The surface that this nanobody covers on a Streptomyces UbiC transcription regulator-associated domain-containing protein is made up of a β-strand, the loops around it near the N-terminus, and a neighbouring patch of largely hydrophobic side chains.

The target sequence is: MPAPADIAARLGIAVEELCVRTVYEFLADGRPVQLSTSWEPYGLTAGTLVVLPEGGPHAGVGVVNRMATIGITVSHAVEQPEPRQATAEEASLLGIQKAALVTHIRRTYYSDQGQPVETADIVIPAALCEIVYEIPVGR

The starting nanobody sequence is: QLQLVESGGGLVQAGGSMRLSCAASGSSDTVASGWHRQAPGKQRELVAAIKDGRILYDDSVKGRFTISRDNTKNTVYLQMNSLKVEDTAVYYCARLVERGVILENYWGQGTQVTVSS

Folding the sequences together gives this model.
């Protein structure tokens, strides 16, 4: 199966290039509070043993460390939050009402060479998600 | 539709040994297999991985743990020797499976390993 065209575009790869997909479910007090689907180019890690991303709670935090073990410095991330209704599957997995509001965050990690190394779709019930900015103001 | 079931966990005294098993049900084109662990209050970490005959271990388990694979039983093992209290964690097996151009990362439910002094 080809990777979704959106995913291939975020990673800067052709749709026929191999991708690693990892699905995470984050729990608080035994209840799901976040779903995440992570994608990374297989060719980036294929010759290494770090091709197995961390799963389970706190997944995604290890991307920086995993890439560092193979000499790839992750320099920054770009997040694109979007409010939308949950899909039926998301609502079931999160234990929320059909079509309830979620915050869908598209996050991409970039290397210090500007290459995308991982992109994720993060879905959080809107009632559980608060986005806070600290913006320095000049004197 | 791959399912991974860990078994073999439990309570063991420090210095002891234990073997974990990870059986897979369903057909799969396995690219890589591995074990991760998560101690209370810590992030999940890679313990051991195997891909194309290459094996990686975390430095804290080198010489004590051995990952192996039995393809006829579709099972991956983690032999843990000289166990330490610090090895106490939930152990998760993982498997990377080829599905076209998508490589799917599957996880088991975890098995508790408790090492008492």
């Amino acid at each position: 199966m080809p990777a979704p065209a959106d995913i291939a575009a975020r990673l800067g790869i052709a749709v026929e290039e191999l991708c690693v997909r990892t699905v995470y479910e984050f729990l608080a007090d035994g209840r799901p509070v976040q779903l995440s689907t992570s994608w990374e180019p297989y060719g980036l890690t294929a010759g290494t043993l770090v091709v197995l991303p961390e799963g389970g709670p706190h997944a995604g935090v290890g991307v920086v460390n995993r890439m560092a073990t193979i000499g790839i410095t992750v320099s920054h991330a770009v997040e694109q939050p979007e409010p939308r209704q949950a899909t039926a599957e998301e609502a079931s997995l999160l234990g929320i009402q059909k079509a309830a509001l979620v915050t869908h965050i598209r996050r991409t990690y970039y290397s210090d060479q500007g290459q995308p190394v991982e992109t994720a779709d993060i879905v959080i019930p809107a009632a559980l998600c608060e986005i806070v900015y600290e913006i320095p103001v000049g004197r | 539709q791959l399912q991974l079931v860990e078994s073999g966990g439990g309570l063991v005294q420090a210095g002891g040994s234990m073997r974990l098993s990870c059986a897979a049900s369903g057909s799969s084109d396995t690219v890589a297999s591995g074990w991760h662990r998560q101690a209370p209050g810590k992030q999940r970490e890679l313990v051991a991985a195997i891909k194309d005959g290459r094996i990686l271990y975390d430095d804290s388990v080198k010489g004590r743990f051995t990952i192996s694979r039995d393809n006829t039983k579709n099972t991956v093992y983690l032999q843990m020797n000289s166990l330490k209290v610090e090895d106490t964690a939930v152990y998760y097996c993982a498997r990377l499976v080829e599905r076209g151009v998508i490589l799917e990362n599957y996880w088991g439910q975890g098995t508790q390993v408790t090492v008492s002094s």

Residues are numbered sequentially along each chain, without an antibody numbering scheme. All structures and outcomes described here are computed predictions, untested by experiment.

In the starting complex, the binder's third complementarity-determining region (CDR3) lies along the target strand, where binder Val101, Leu103 and Asn105 together form backbone hydrogen bonds with target Met1, Cys19 and Arg21. CDR2 and several framework residues meet the target loop that includes Leu49, Leu52 and Gly55. Each trial makes one swap in the template, the best design so far, and is judged against it.

The first trial, Glu104Asp, shortens an acidic CDR3 residue that rests against target Arg21 and forms a salt bridge with it. Predicted binding is stronger, and the variant becomes the template. Asp104 keeps the salt bridge without the packing, while binder Leu46, Leu96 and Leu103 gain contacts with target Leu49, Tyr42 and Leu18, respectively, and a few other contacts lapse. The shorter side chain may preserve the charge pairing while letting hydrophobic groups settle more closely.

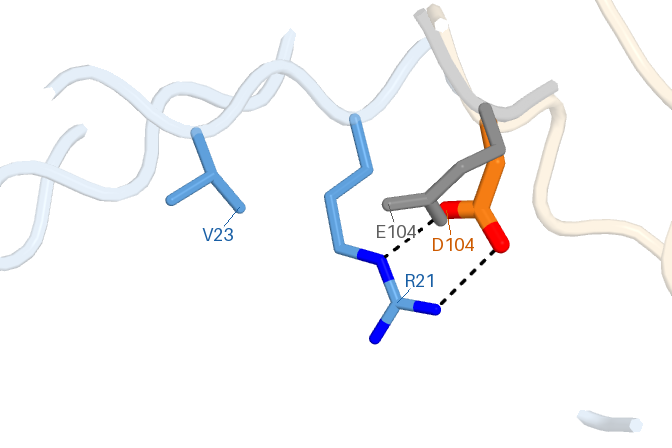
Glu104Asp is shown with the old side chain in gray, the new one in orange, and target Arg21 and Val23 in blue. The close-ups each come from a single predicted structure, whose polar contacts are dashed; the discussion ignores those that don't recur across predictions.

Val101Asn places an amide where CDR3 contacts target Pro2, Ala3, Glu16 and Leu18. The swap is predicted to be neutral, so the template keeps valine. Asn101 retains the backbone pairing with target Met1 and Cys19, loses the Leu18 contact, and hydrogen bonds to the backbone of Ala3, Val15 and Glu16. These polar gains plausibly offset the lost hydrophobic contact.

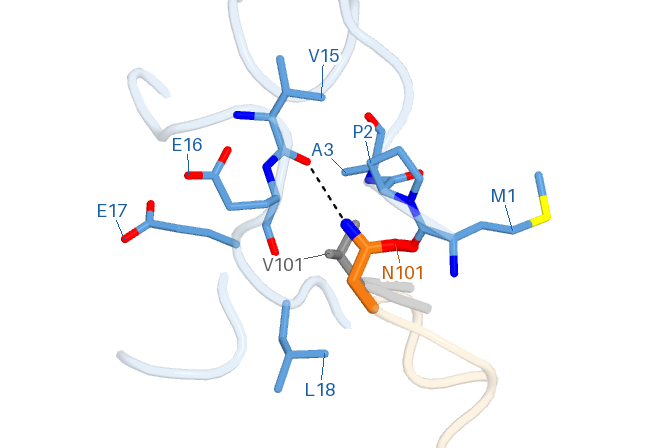
Val101Asn is shown with target Met1 to Ala3 and Val15 to Leu18.

In CDR2, Tyr57Met replaces an aromatic residue that only grazes target Leu49. The variant outperforms the template in silico and takes its place. Met57 is just as peripheral, but binder Leu46 and Leu96 now reach target Leu52, and binder Leu56 reaches Gly47, while the recently gained contacts with target Tyr42 and Leu18 disappear. Any benefit seems indirect, since the contacts of position 57 itself do not explain it.

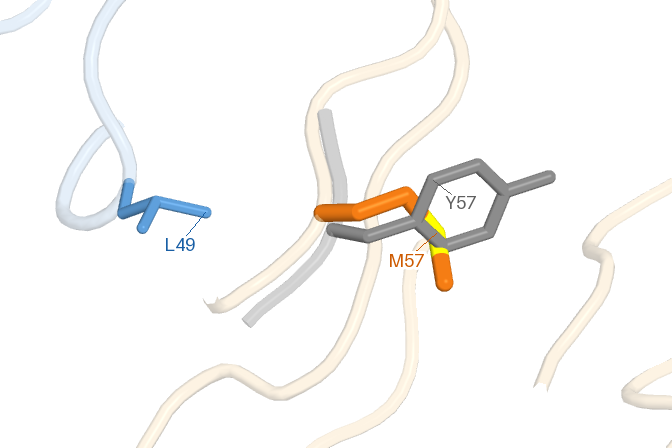
Tyr57Met is shown beside target Leu49.

Ile102Asn introduces a polar group at a CDR3 position that lies against target Met1, Ala3, Arg21 and Trp39. Predicted affinity decreases sharply, and isoleucine stays. The variant cannot be placed reliably on the target, so its contacts are unknown. Isoleucine probably covers the tryptophan ring and the aliphatic part of the arginine, surfaces that offer an amide little in return for shedding its water.

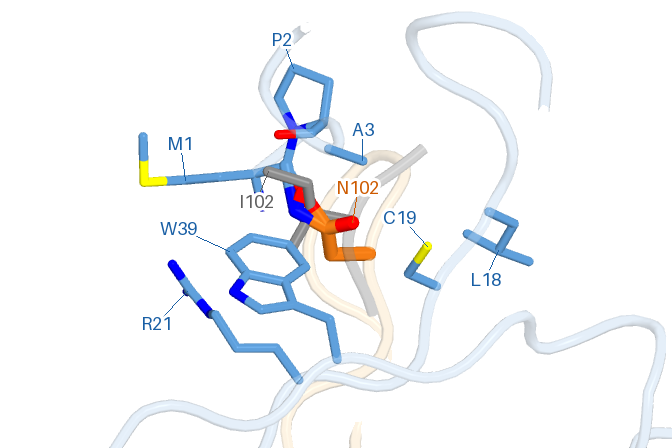
Ile102Asn is shown among target residues including Met1, Ala3, Arg21 and Trp39.

Asn105Trp alters a CDR3 residue that pairs with the backbone of target Arg21, lies against Thr22, and hydrogen bonds to both Thr22 and the backbone of Pro53. The variant is far inferior by the score and is set aside. Trp105 leans on target Leu52 and Pro53 but makes none of those hydrogen bonds. The binder also shifts, and its framework His36 loses hold of target Leu52. The indole appears unable to replace a compact polar link between the target's strand and loop.

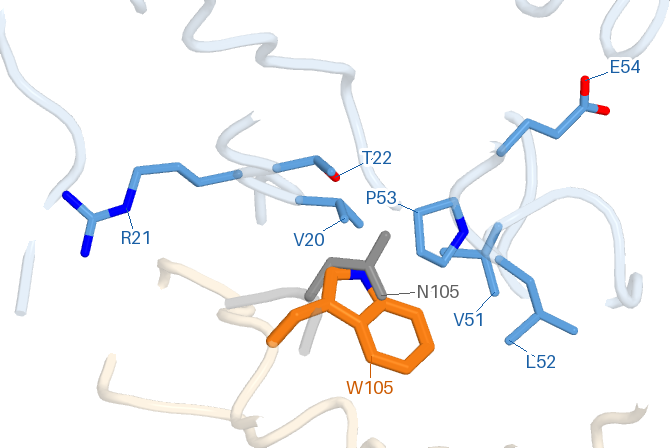
Asn105Trp is shown with target Val20 to Thr22 and Val51 to Glu54.

Leu96Ile moves the branch point of a CDR3 side chain that touches target Val20 and Leu52. The swap is predicted to be strongly deleterious and is not kept. No dependable model of the complex emerges. Because the two residues share their size and hydrophobic character, shape is the likely cause: branching next to the backbone may crowd neighbours or shorten the reach toward the target.

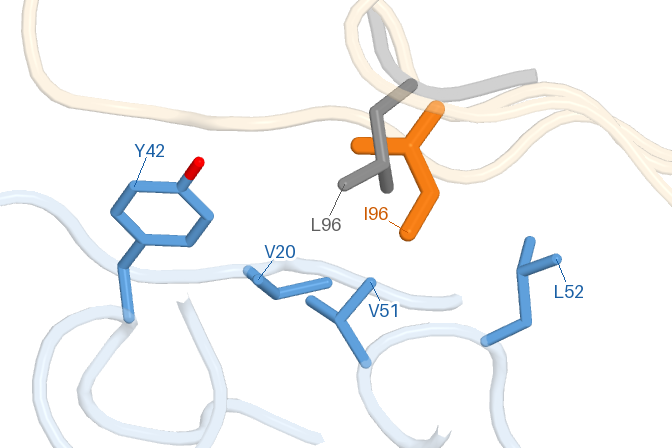
Leu96Ile is shown with target Val20, Tyr42, Val51 and Leu52.

Gly100Arg adds a long, positively charged side chain where CDR3 only brushes target Met1 and Leu18. Predicted binding is much weaker, leaving the template unchanged. The variant's position on the target is too uncertain for contacts to be read. The loop may need a backbone conformation that glycine adopts easily, or may lack room for a side chain.

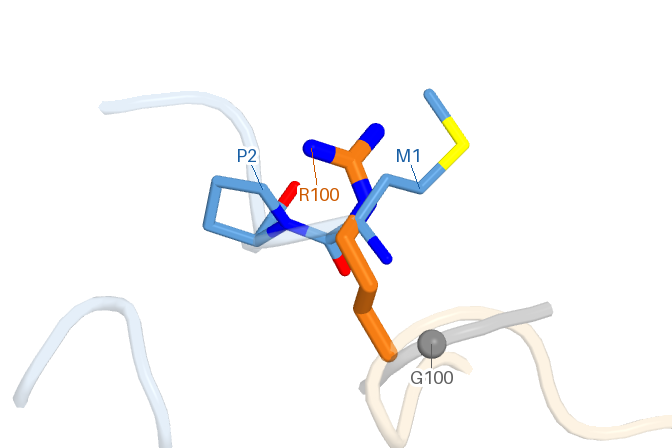
Gly100Arg is shown near target Met1 and Pro2, with the variant laid onto the template's pose.

Gly100Asp tests a shorter, negatively charged residue at the same glycine, again on the fringe of target Met1 and Leu18. This variant underperforms in silico, though less severely than the arginine variant, and glycine is retained. Asp100 contacts target Met1, and binder Lys51 gains a hydrogen bond to target Tyr42, so the new contacts do not account for the decline. With both charges disfavoured, the loss of glycine's small size or flexibility is the simpler inference.

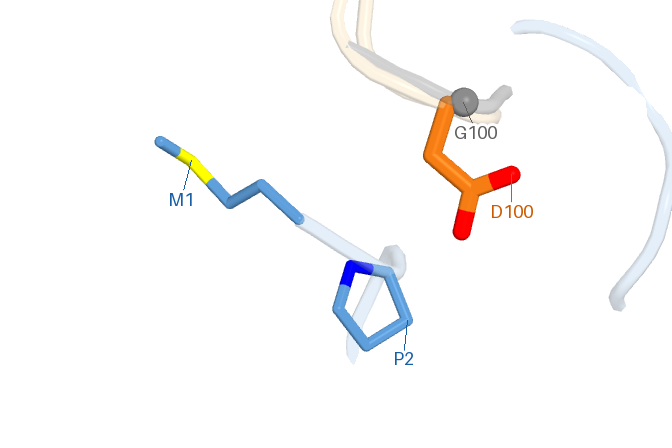
Gly100Asp is shown beside target Met1 and Pro2.

Leu56Tyr puts an aromatic ring at a CDR2 position that sits against target Gly47 and Thr48. Predicted affinity decreases, and the swap is dropped. Tyr56 lies on target Leu49 instead, while binder His36 and Arg44 lose contacts with target Leu52 and Glu54, respectively. Despite some gains elsewhere, the ring may disturb the way the framework meets this loop.

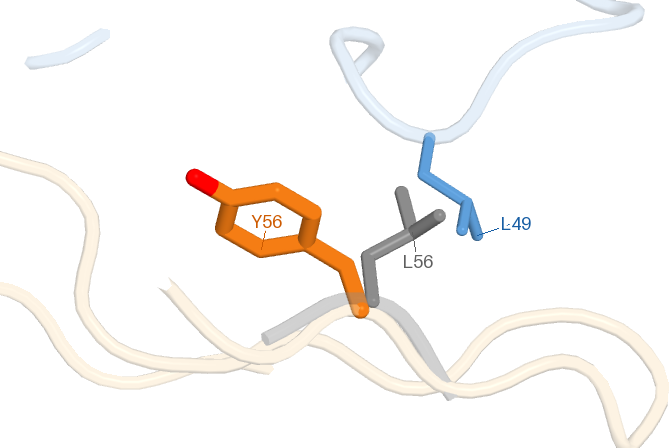
Leu56Tyr is shown beside target Leu49, with the template laid onto the variant's pose.

Arg54Lys exchanges one basic residue for another in CDR2, where the arginine makes only glancing contact with target Gly47. Predicted binding is essentially unchanged, and the template keeps arginine. Lys54 has no persistent contact with the target, which suggests that this position contributes little directly.

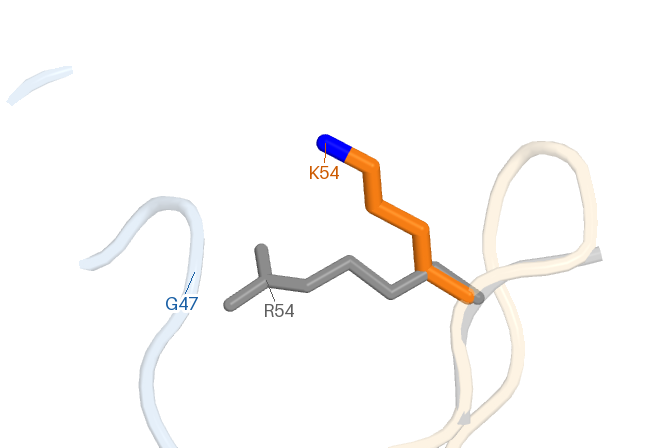
Arg54Lys is shown near target Gly47.

Asn105Arg returns to the binder asparagine that hydrogen bonds to target Arg21, Thr22 and Pro53. The variant underperforms by a wide margin in silico and is discarded. Its binding mode cannot be assigned with confidence. Arginine can donate hydrogen bonds, but it is probably too long to make them where the short amide does.

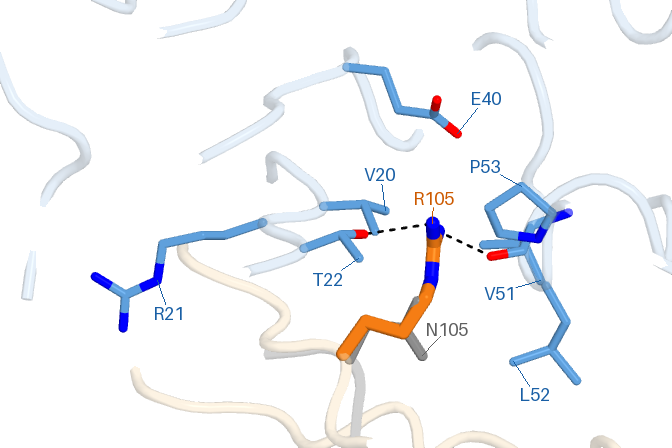
Asn105Arg is shown among target residues including Arg21, Thr22, Glu40 and Pro53.

At the base of CDR3, Ala94Phe enlarges a side chain that touches target Leu52. The variant is inferior by the score, so alanine remains. Phe94 still meets Leu52, but that target residue loses its backbone hydrogen bond with binder His36 and its contact with binder Leu96. Binder Leu56 also leaves target Gly47. The ring may prop apart surfaces that a methyl group allows to close.

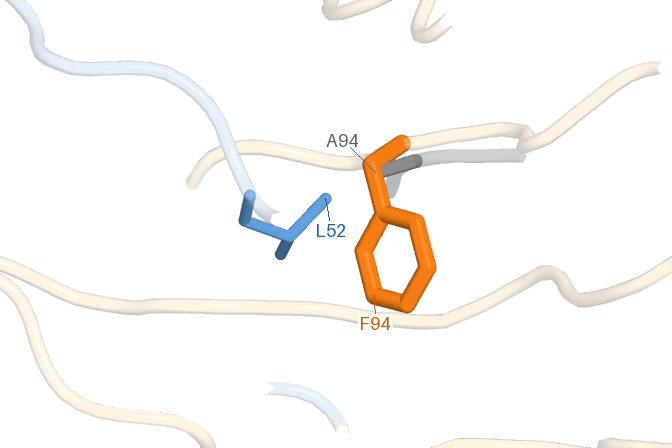
Ala94Phe is shown beside target Leu52.

Asp58Ser removes a negative charge from a CDR2 position that scarcely reaches target Leu49. The swap is predicted to be neutral and is not carried forward. Ser58 is equally marginal, and although binder Leu96 gains contact with target Tyr42, the charge at this edge of the interface appears to matter little.

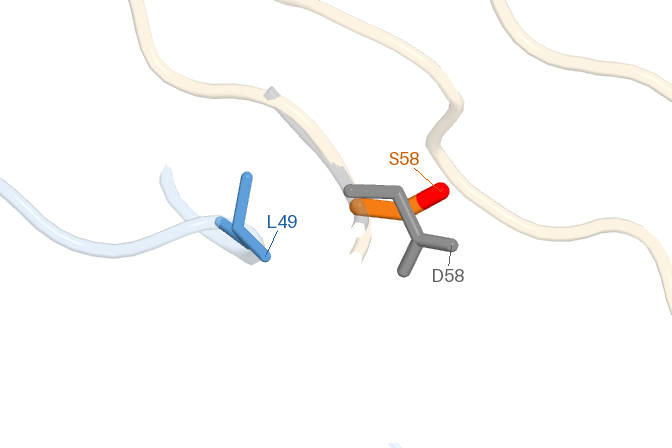
Asp58Ser is shown near target Leu49.

Leu56Phe revisits the binder leucine resting on target Gly47 and Thr48, this time with a ring that has no hydroxyl. Predicted binding is weaker, and leucine is kept. Like tyrosine, Phe56 moves onto target Leu49, and here binder Leu46 and Leu96 both lose contact with target Leu52. The similar results for the two aromatics point to the ring's bulk or shape as the probable cause.

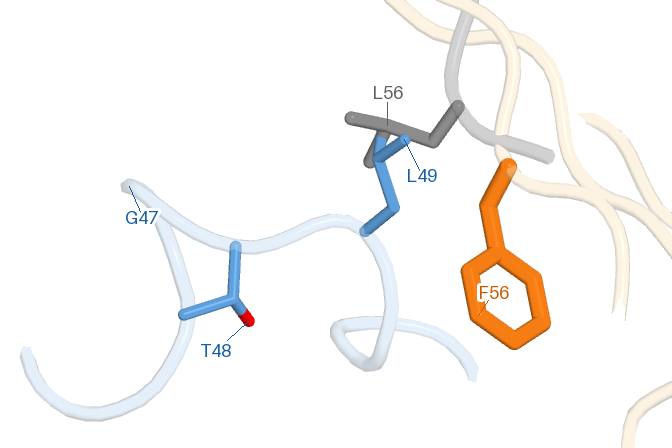
Leu56Phe is shown with target Gly47, Thr48 and Leu49.

Asn105Leu substitutes a nonpolar side chain of similar size for the binder amide that links target Thr22 and Pro53. Predicted affinity decreases steeply, and the template stands. The modelling yields no trustworthy bound arrangement. Since leucine fares poorly along with tryptophan and arginine, excess size cannot be the whole explanation, and the precisely placed hydrogen bonds of asparagine are the likely requirement.

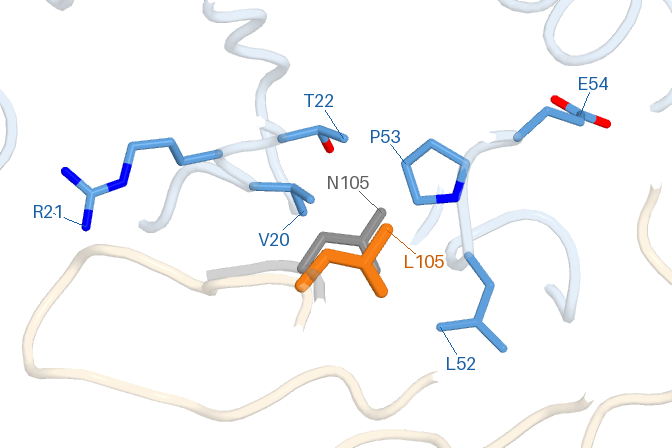
Asn105Leu is shown with target Val20 to Thr22 and Leu52 to Glu54.

In CDR1, Ala32Val adds two methyl groups to a residue that only just reaches target Leu52. The variant is far superior by the score and becomes the template. Val32 sits against both Tyr42 and Leu52 of the target, while binder Leu96 regains target Tyr42 and binder Leu103 trades packing against target Cys19 for Leu18. Valine probably fills a gap in the hydrophobic patch, enough to outweigh a new, potentially repulsive approach of binder Arg99 to target Arg21.

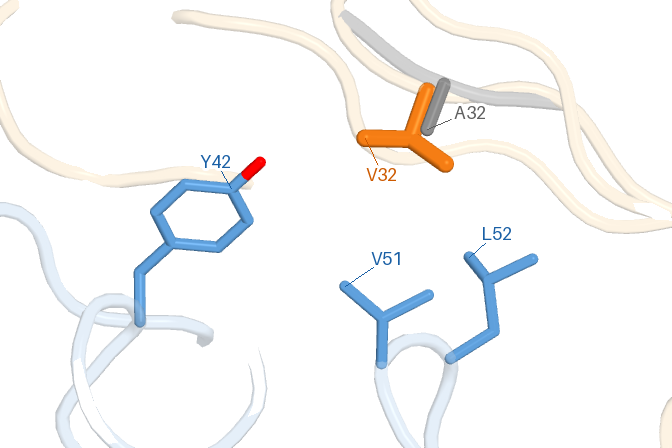
Ala32Val is shown with target Tyr42, Val51 and Leu52.

The best design in the series is therefore Ala32Val/Tyr57Met/Glu104Asp. Its predicted binding is much stronger than that of the starting nanobody, and its interface is modelled with confidence.

Its sequence is: QLQLVESGGGLVQAGGSMRLSCAASGSSDTVVSGWHRQAPGKQRELVAAIKDGRILMDDSVKGRFTISRDNTKNTVYLQMNSLKVEDTAVYYCARLVERGVILDNYWGQGTQVTVSS

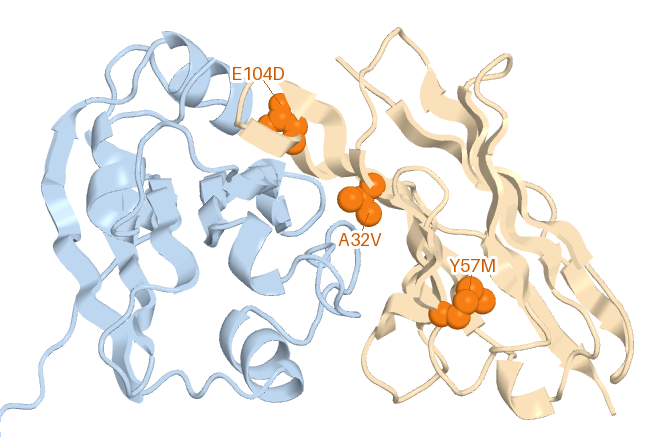
The whole final complex is shown with the target in pale blue, the binder in pale orange, and the Ala32Val/Tyr57Met/Glu104Asp side chains as orange spheres.

Against this target, the predictions favor a binder whose CDR3 pairs with the strand at target Cys19 and Arg21 through the backbone of positions 101, 103 and 105. Along that stretch of the binder they favor glycine at 100, a hydrophobic isoleucine at 102 against target Trp39, a short acid at 104 facing target Arg21, and asparagine at 105 to bridge target Thr22 and Pro53. The second anchor is the patch around target Tyr42 and Leu52, which is best served by closely fitted aliphatic residues: valine at binder position 32, alanine at 94 and leucine at 96, supported by framework His36 and Leu46. In CDR2, leucine is preferred at 56 and methionine at 57, while binder positions 54, 58 and 101 each tolerate the one alternative tried. The changes to avoid in the binder, on these predictions, are aromatic rings at 56 or 94, β-branching at 96, a charged side chain at 100, a polar one at 102, and loss of the short amide at 105.